The site on the thioredoxin-like fold domain-containing protein from Pedobacter ginsenosidimutans posed a problem of mixed chemistry. Exposed aromatic and aliphatic side chains lay among polar groups and beside an acidic loop, and a binder had to accommodate all of them on one face. Mutations were tried one at a time in a 64-residue minibinder, each made in the parent sequence, meaning the best design up to that point. All structures and binding outcomes described here were computed rather than measured.

Target sequence: MLSGCADHNQYMDELTYKQLTKIGHSDDILLVYYFDGDCSMCLAKVKAIEKYTSAAKSGLSPVFIAKTMNPQVMHFNLAQLNVKSAVYQERHNEFEKAIVFNKITKINPKRVVTEFNEAEIAQ

Starting binder: QPFNFNSLAALLRILRALKQQAKNFKKLRKKLGKDFDKNPELRAKERDSKANYRVVRAKVRAAQ

Folding the sequences together gives this model.
């Protein structure tokens, strides 16, 4: 109520958050990367995020959402990079208003969106 | 579903998709003219498409 209005936190809506936890198979802190699947630099960043979250000891799970016109080519390129993580293909622009495109979004289980320093990703 | 890229049939499907992608870039280049070359994202995607084509074609040739 009044305390919620005063806290200045950016919140993700419950339905979007639940979709993200289903895609990532996790209710940890999420690093969501909503990206251009037709961009080779973006695919390299997927691998870098995968490595970063795998090196984390606990509590951090990646969620990869691709906008692509060529899913077969994207998956071929991801396989060449040895990406093991699932990558969800967006089909209906369902995340365009909820998640910043081509940027890592950090979300905790209370649905608070916090800043993530992308320099932490070694790419 | 996991993609199997080890078969000739799968490689030929990817090659066909890359040929269509190249045709789409030619159409877009005709439509945009100079504006295509002013767009670094489009140029990078066209370069990547050509590089992917070379890689997949080499894999197809090795599998034949």
């Amino acid at each position: 109520m009044l305390s919620g209005c005063a806290d200045h936190n950016q919140y993700m809506d419950e339905l979007t958050y639940k979709q993200l936890t289903k895609i990532g198979h996790s209710d940890d802190i999420l690093l969501v990367y909503y990206f251009d699947g037709d961009c080779s630099m973006c695919l390299a960043k997927v691998k870098a995020i995968e490595k970063y979250t795998s090196a984390a000891k606990s509590g951090l799970s990646p969620v990869f959402i691709a906008k692509t016109m060529n899913p077969q080519v994207m998956h071929f390129n991801l396989a060449q990079l040895n990406v093991k993580s699932a990558v969800y293909q967006e089909r209906h622009n369902e995340f365009e208003k909820a998640i910043v495109f081509n940027k890592i979004t950090k979300i905790n289980p209370k649905r608070v969106v916090t800043e993530f320093n992308e320099a932490e990703i070694a790419q | 579903q996991p993609f199997n890229f080890n078969s000739l049939a799968a490689l030929l499907r990817i090659l066909r998709a890359l040929k269509q992608q190249a045709k789409n870039f030619k159409k877009l280049r005709k439509k945009l003219g100079k504006d295509f070359d002013k767009n670094p994202e489009l140029r990078a995607k066209e370069r990547d498409s050509k590089a992917n084509y070379r890689v997949v074609r080499a894999k197809v040739r090795a599998a034949q």

In the starting model, Phe3 and Phe5 in a binder loop lay against target His75, with Phe5 also reaching Phe76 and Ala79. From helix 1, Ile14 met target Gln72 and Phe76, Leu18 met Val73, and Gln21 met Asn70. From helix 3, Lys45 formed a salt bridge with target Asp36, Asp48 hydrogen-bonded to Ser40, and Val56 and Lys59 rested on Phe76.

Predicted binding strength for the Lys59Arg variant seemed level with the parent sequence. The helix 3 lysine had leaned on target Phe76, whereas arginine only grazed Phe76 and Gln80. One long, flexible cation apparently served about as well as the other, and Lys59 was kept.

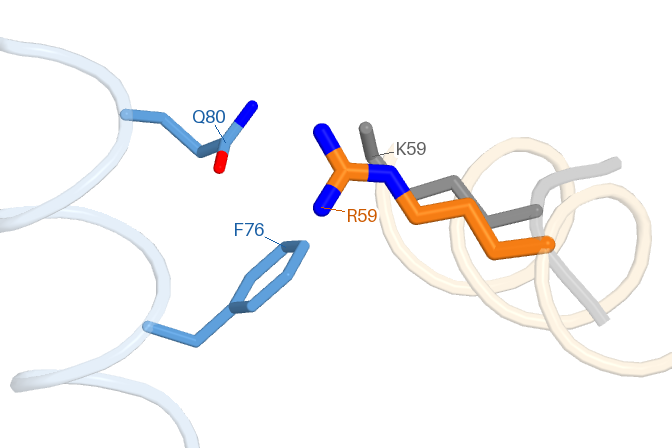
Lys59Arg, with the old side chain in gray, the new one in orange, and target Phe76 and Gln80 in blue. Here and below, any dashes link polar atoms that lie close in one sampled model; the text counts only contacts that most of the models share.

For Ala17Tyr, the predicted outcome was a loss of affinity. Alanine on helix 1 had just brushed target Val73, and the tyrosine variant could not be placed reliably. The large ring may have lacked room so close to the target helix.

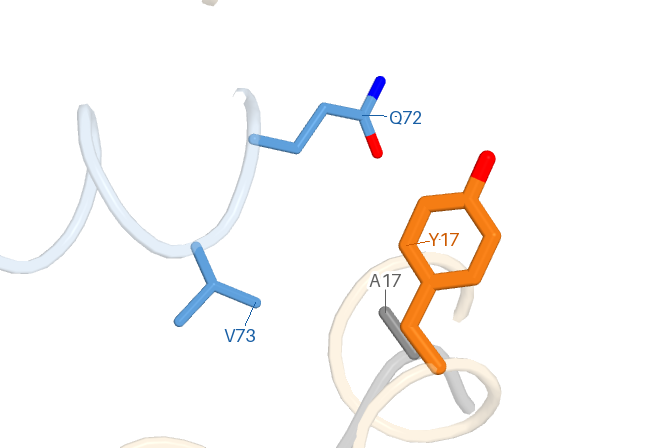
Ala17Tyr, shown with target Gln72 and Val73.

Phe3Leu left the design an about equally good binder in the model. Leucine lay against target His75 as phenylalanine had, suggesting that this loop contact did not require an aromatic ring. The parent sequence retained Phe3.

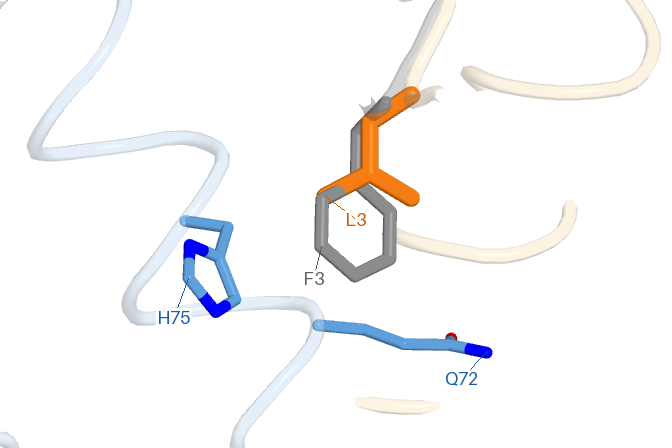
Phe3Leu, shown with target Gln72 and His75.

Against the parent sequence, Ile14Gln was predicted to give a poorer binder. Isoleucine had reached from helix 1 to target Gln72 and Phe76, but no dependable binding arrangement emerged with glutamine. A longer side chain ending in an amide, which is costly to strip of water, probably suited the spot beside Phe76 poorly.

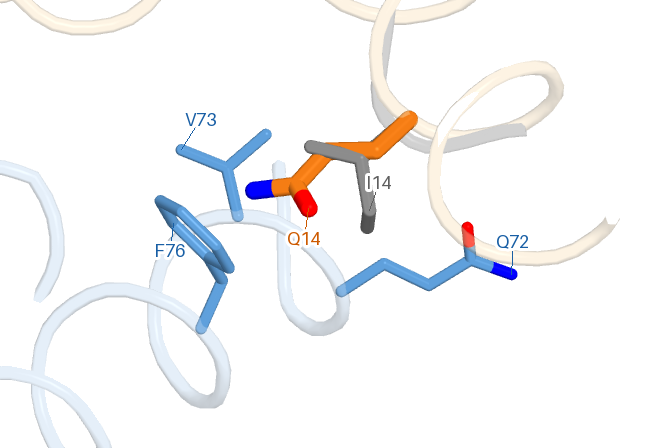
Ile14Gln, laid onto the parent's pose, with target Gln72, Val73 and Phe76.

Computed binding strength for the Ile14Met variant was lower than for the parent sequence. The placement was again uncertain, so it was unclear what replaced the isoleucine contacts with target Gln72 and Phe76. Methionine is nonpolar but longer and unbranched, which suggested that shape mattered here as well as hydrophobicity.

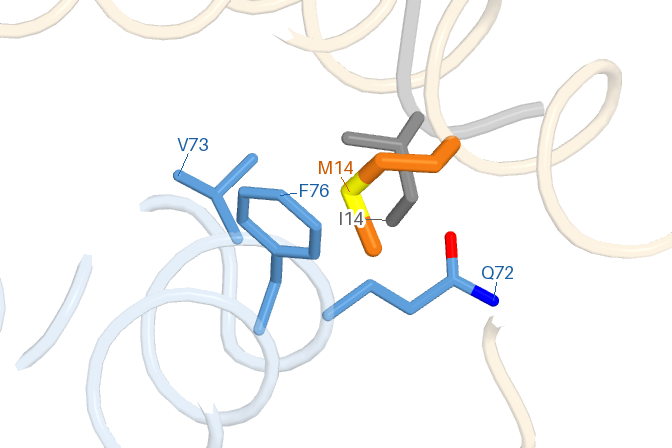
Ile14Met, shown with target Gln72, Val73 and Phe76.

For Asn52Thr, the predicted outcome was a gain of affinity. Asparagine on helix 3 had made only glancing contact with target Val73 and Asn77, while threonine packed against Phe76 and hydrogen-bonded to Asn77. Carrying both a methyl and a hydroxyl, threonine plausibly matched a spot where a ring adjoins an amide. Thr52 entered the parent sequence.

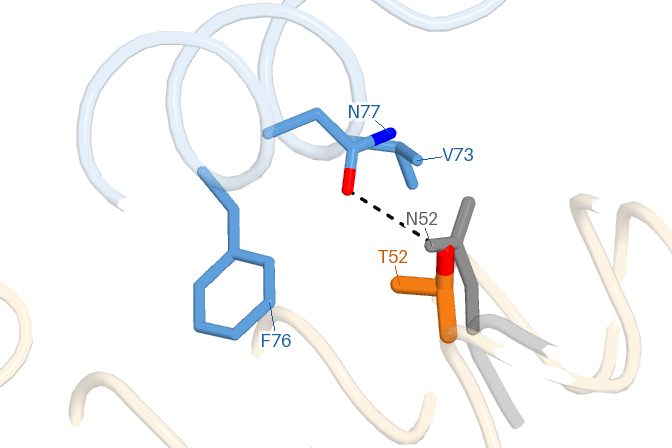
Asn52Thr, shown with target Val73, Phe76 and Asn77.

Lys59Phe left the design a weaker binder by prediction. Lysine had lain against target Phe76, and the variant yielded no trustworthy pose in which to look for ring stacking. A rigid aromatic group may have fitted less easily than a flexible chain that can turn its charged tip toward water.

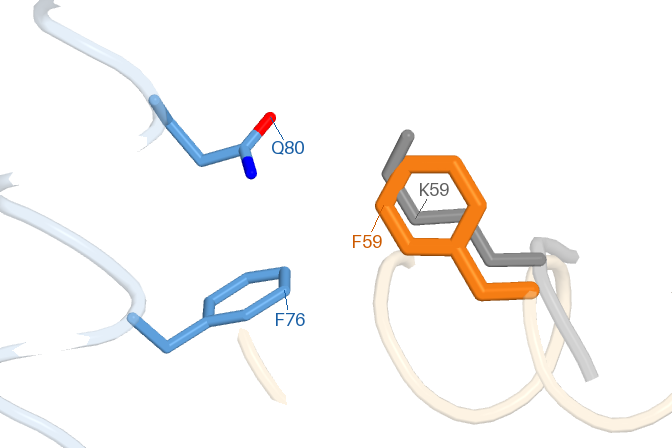
Lys59Phe, shown with target Phe76 and Gln80.

Compared with the parent sequence, Lys45Glu was expected to make a poorer binder. Lysine on helix 3 had paired with target Asp36 and rested on Asp38, whereas the glutamate variant had no well-defined placement. Reversing the charge likely exchanged a salt bridge for repulsion from the acidic loop.

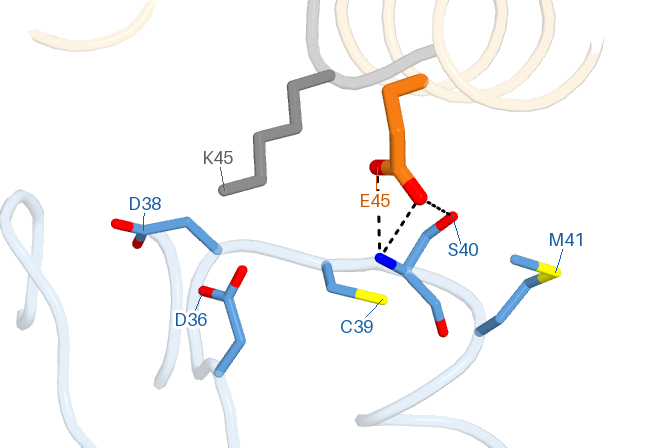
Lys45Glu, shown with target Asp36, Asp38, Cys39, Ser40 and Met41.

Modelled binding strength for the Ile14Val variant was far higher than for the parent sequence. Valine kept the contact with target Phe76 and gave up the one with Gln72. The contacts alone did not explain so large a gain, although removing one carbon while keeping the branched, nonpolar shape may have let helix 1 settle more comfortably. Val14 was carried forward alongside Thr52.

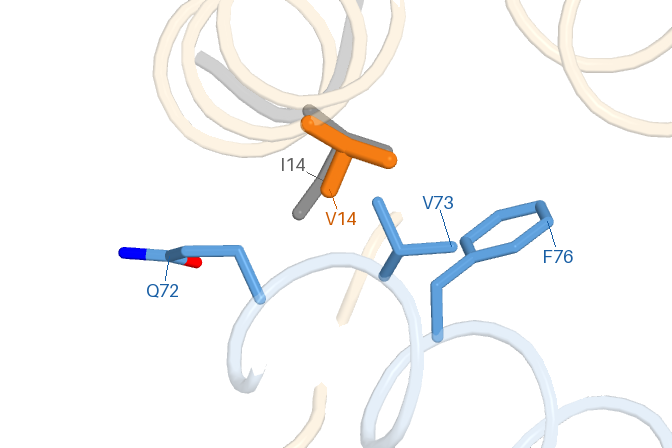
Ile14Val, shown with target Gln72, Val73 and Phe76.

For Val55Met, the prediction was essentially no change in affinity. Valine on helix 3 already touched target Phe76, and methionine extended that contact to Gln80. The added surface may have been offset by the cost of ordering a more flexible chain. Val55 stayed.

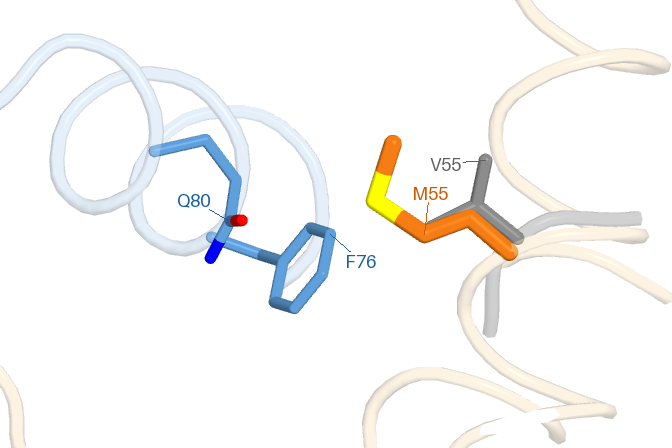
Val55Met, shown with target Phe76 and Gln80.

Val14Ala left the design a much weaker binder in the calculation. Valine had sat against target Phe76, and with alanine the complex could not be modelled with confidence. A lone methyl group was probably too short to reach the ring.

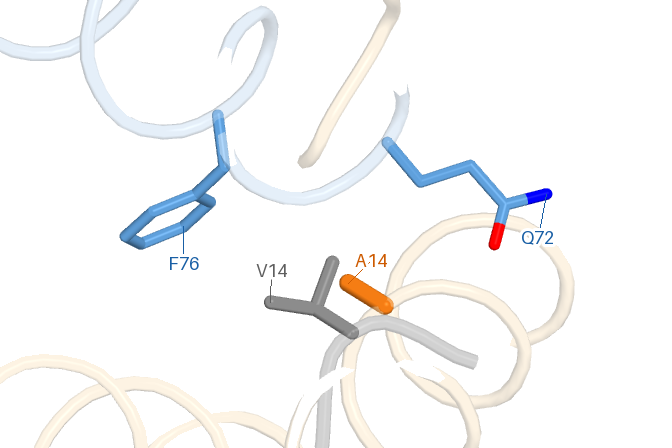
Val14Ala, shown with target Gln72 and Phe76.

Against the parent sequence, Lys45Arg was predicted to give a far poorer binder. Arginine preserved the salt bridge with target Asp36 but lost the packing that lysine now made with Asp38 and Cys39. Positive charge alone seemed insufficient, perhaps because the broad guanidinium group could not lie along the loop as the slimmer lysine did.

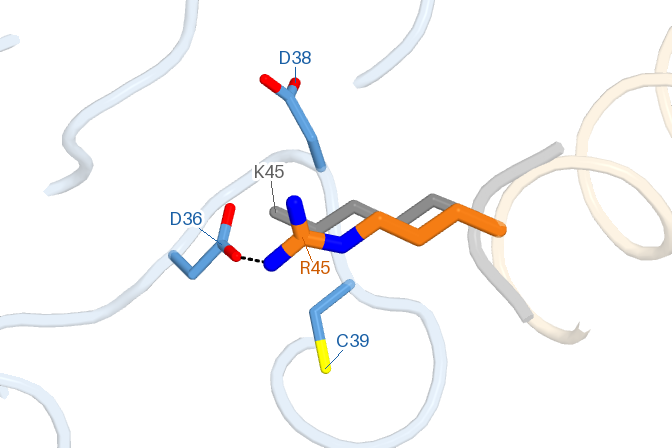
Lys45Arg, shown with target Asp36, Asp38 and Cys39.

Predicted binding strength for the Val14Ser variant fell far below that of the parent sequence. Serine hydrogen-bonded to target Gln72 instead of packing against Phe76. Elsewhere, binder Ala17 gained contact with target Gln72, and binder Phe3 came away from target His75. The new hydrogen bond apparently could not repay the lost nonpolar packing.

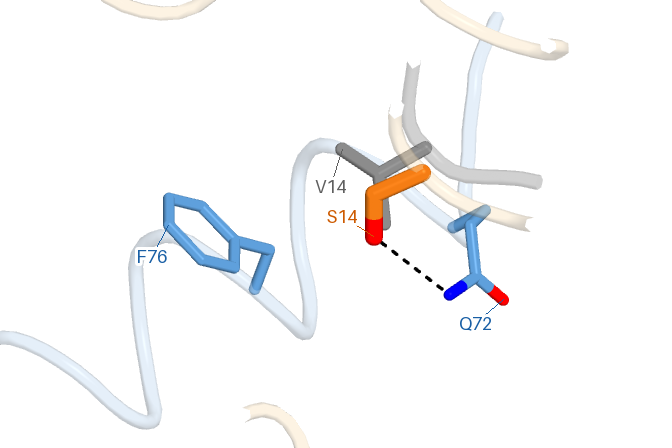
Val14Ser, shown with target Gln72 and Phe76.

For Ala17Ser, the computed outcome was roughly unchanged affinity. Alanine had skimmed target Asn70, Gln72 and Val73, and serine stayed in similarly light contact with the latter two. Taken with the tyrosine result, this suggested that small size was the main requirement. Ala17 was retained.

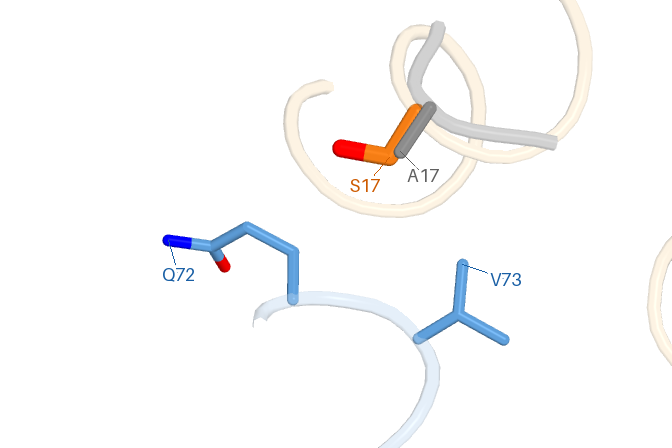
Ala17Ser, shown with target Gln72 and Val73.

Val56Tyr left the design a far weaker binder by prediction. Valine on helix 3 had fitted against target Phe76, and no reliable pose was found with tyrosine. The much larger side chain probably crowded the ring that valine had helped to enclose.

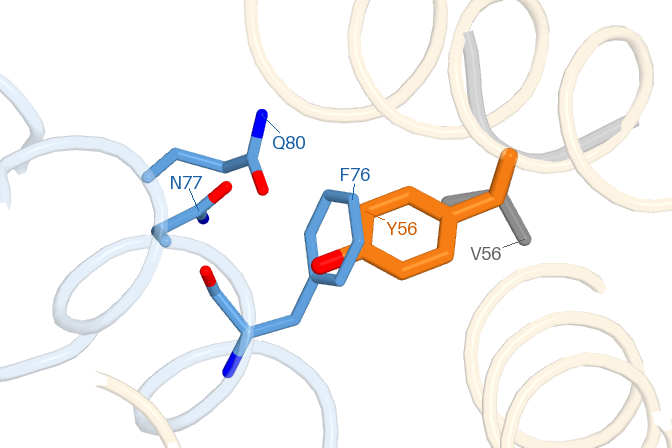
Val56Tyr, laid onto the parent's pose, with target Phe76, Asn77 and Gln80.

Relative to the parent sequence, Lys59Trp was predicted to make a much poorer binder. Tryptophan still lay against target Phe76, as lysine had, so the contacts did not account for the drop. Since arginine had been tolerated and phenylalanine had not, the position seemed to prefer flexibility, positive charge or both.

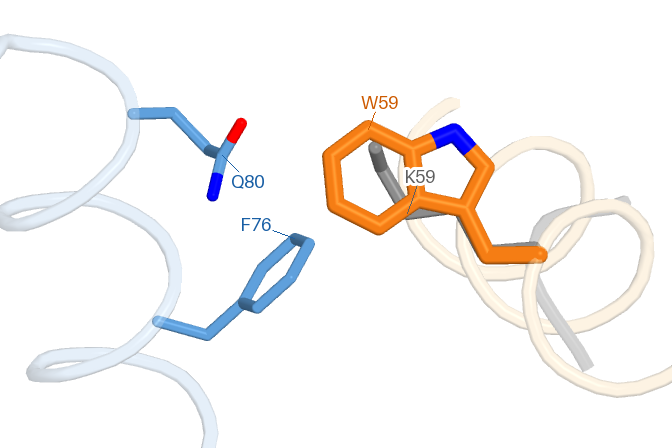
Lys59Trp, shown with target Phe76 and Gln80.

Computed binding strength for the Asp48Phe variant was higher than for the parent sequence. Aspartate on helix 3 had offered a hydrogen bond to target Ser40, whereas phenylalanine spread across Asp38, Cys39, Ser40, Leu43 and Asn77. Binder Gln21 and Phe25 also came to rest on target Met69, and binder Thr52 added packing against Asn77. The ring appeared to fill space between the target's loop and helices, and its broad contact plausibly outweighed the lost hydrogen bond. Phe48 joined Val14 and Thr52 in the parent sequence.

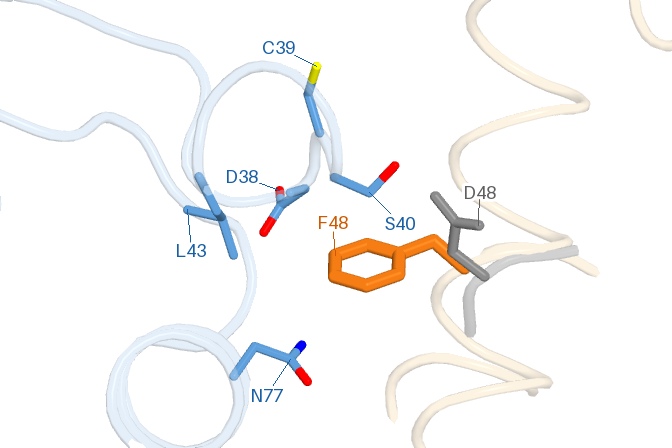
Asp48Phe, shown with target Asp38, Cys39, Ser40, Leu43 and Asn77.

For Leu28Met, the predicted outcome was no appreciable change in affinity. Neither residue at this helix 1 position made lasting contact with the target, which was probably why the exchange mattered little. Leu28 was kept.

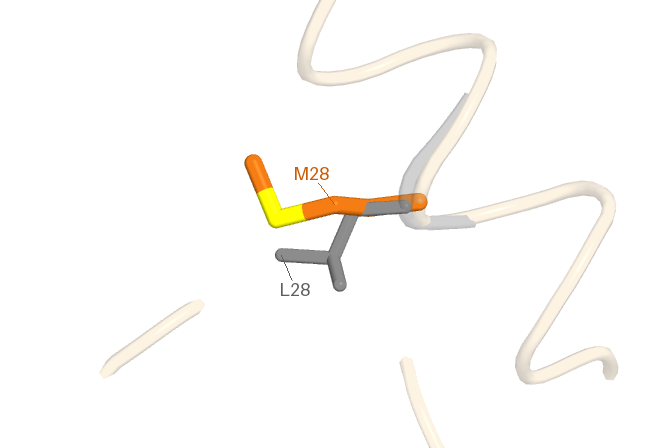
Leu28Met, with no target residue near enough to be drawn.

Phe48Asn left the design a much weaker binder in the model. Asparagine restored a hydrogen bond to target Ser40 but surrendered the ring's broad packing. Binder Gln21 and Phe25 left target Met69, and Thr52 lost its packing against Asn77, although binder Lys45 regained target Cys39. Because asparagine is neutral, the result implied that phenylalanine had helped through its size and nonpolar surface more than by removing the aspartate's charge. Phe48 stayed.

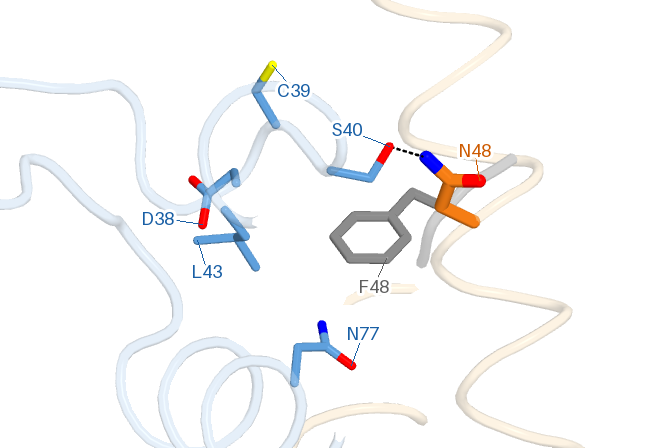
Phe48Asn, shown with target Asp38, Cys39, Ser40, Leu43 and Asn77.

The best design overall was Ile14Val/Asp48Phe/Asn52Thr. It was predicted to bind far better than the starting design, and its interface was modelled with confidence.

Final sequence: QPFNFNSLAALLRVLRALKQQAKNFKKLRKKLGKDFDKNPELRAKERFSKATYRVVRAKVRAAQ

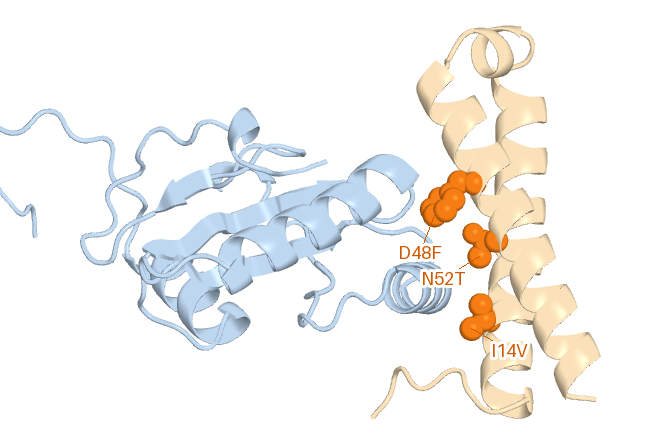
The whole final complex, with the target in pale blue, the binder in pale orange, and the side chains of Ile14Val/Asp48Phe/Asn52Thr as orange spheres.

The predictions favored a binder that surrounded target Phe76 closely, using Phe5, Val14, Thr52, Val55, Val56 and Lys59. Position 14 called for a compact, branched, nonpolar side chain, with valine ahead of the longer, smaller and polar alternatives tried. Threonine suited position 52, where it met both target Phe76 and Asn77. Position 56 did better with valine than with tyrosine, and position 59 with a flexible cation than with a ring. There was more latitude at binder positions 3, 28 and 55, which accepted nonpolar exchanges, and at 17, which accepted another small residue.

Near the target's acidic loop, the predictions favored lysine specifically at binder position 45, paired with Asp36, and a broad nonpolar ring at 48, reaching from Asp38 and Cys39 to Leu43 and Asn77. Binder Leu18 on target Val73, and Gln21 and Phe25 on Met69, completed the interface but were never varied, and binder Glu41 remained an untested like charge near target Asp36. The changes to avoid, by these predictions, were aromatic bulk at 17, 56 or 59, glutamate or arginine at 45, and any trade of nonpolar packing at 14 or 48 for a hydrogen bond from a small polar side chain.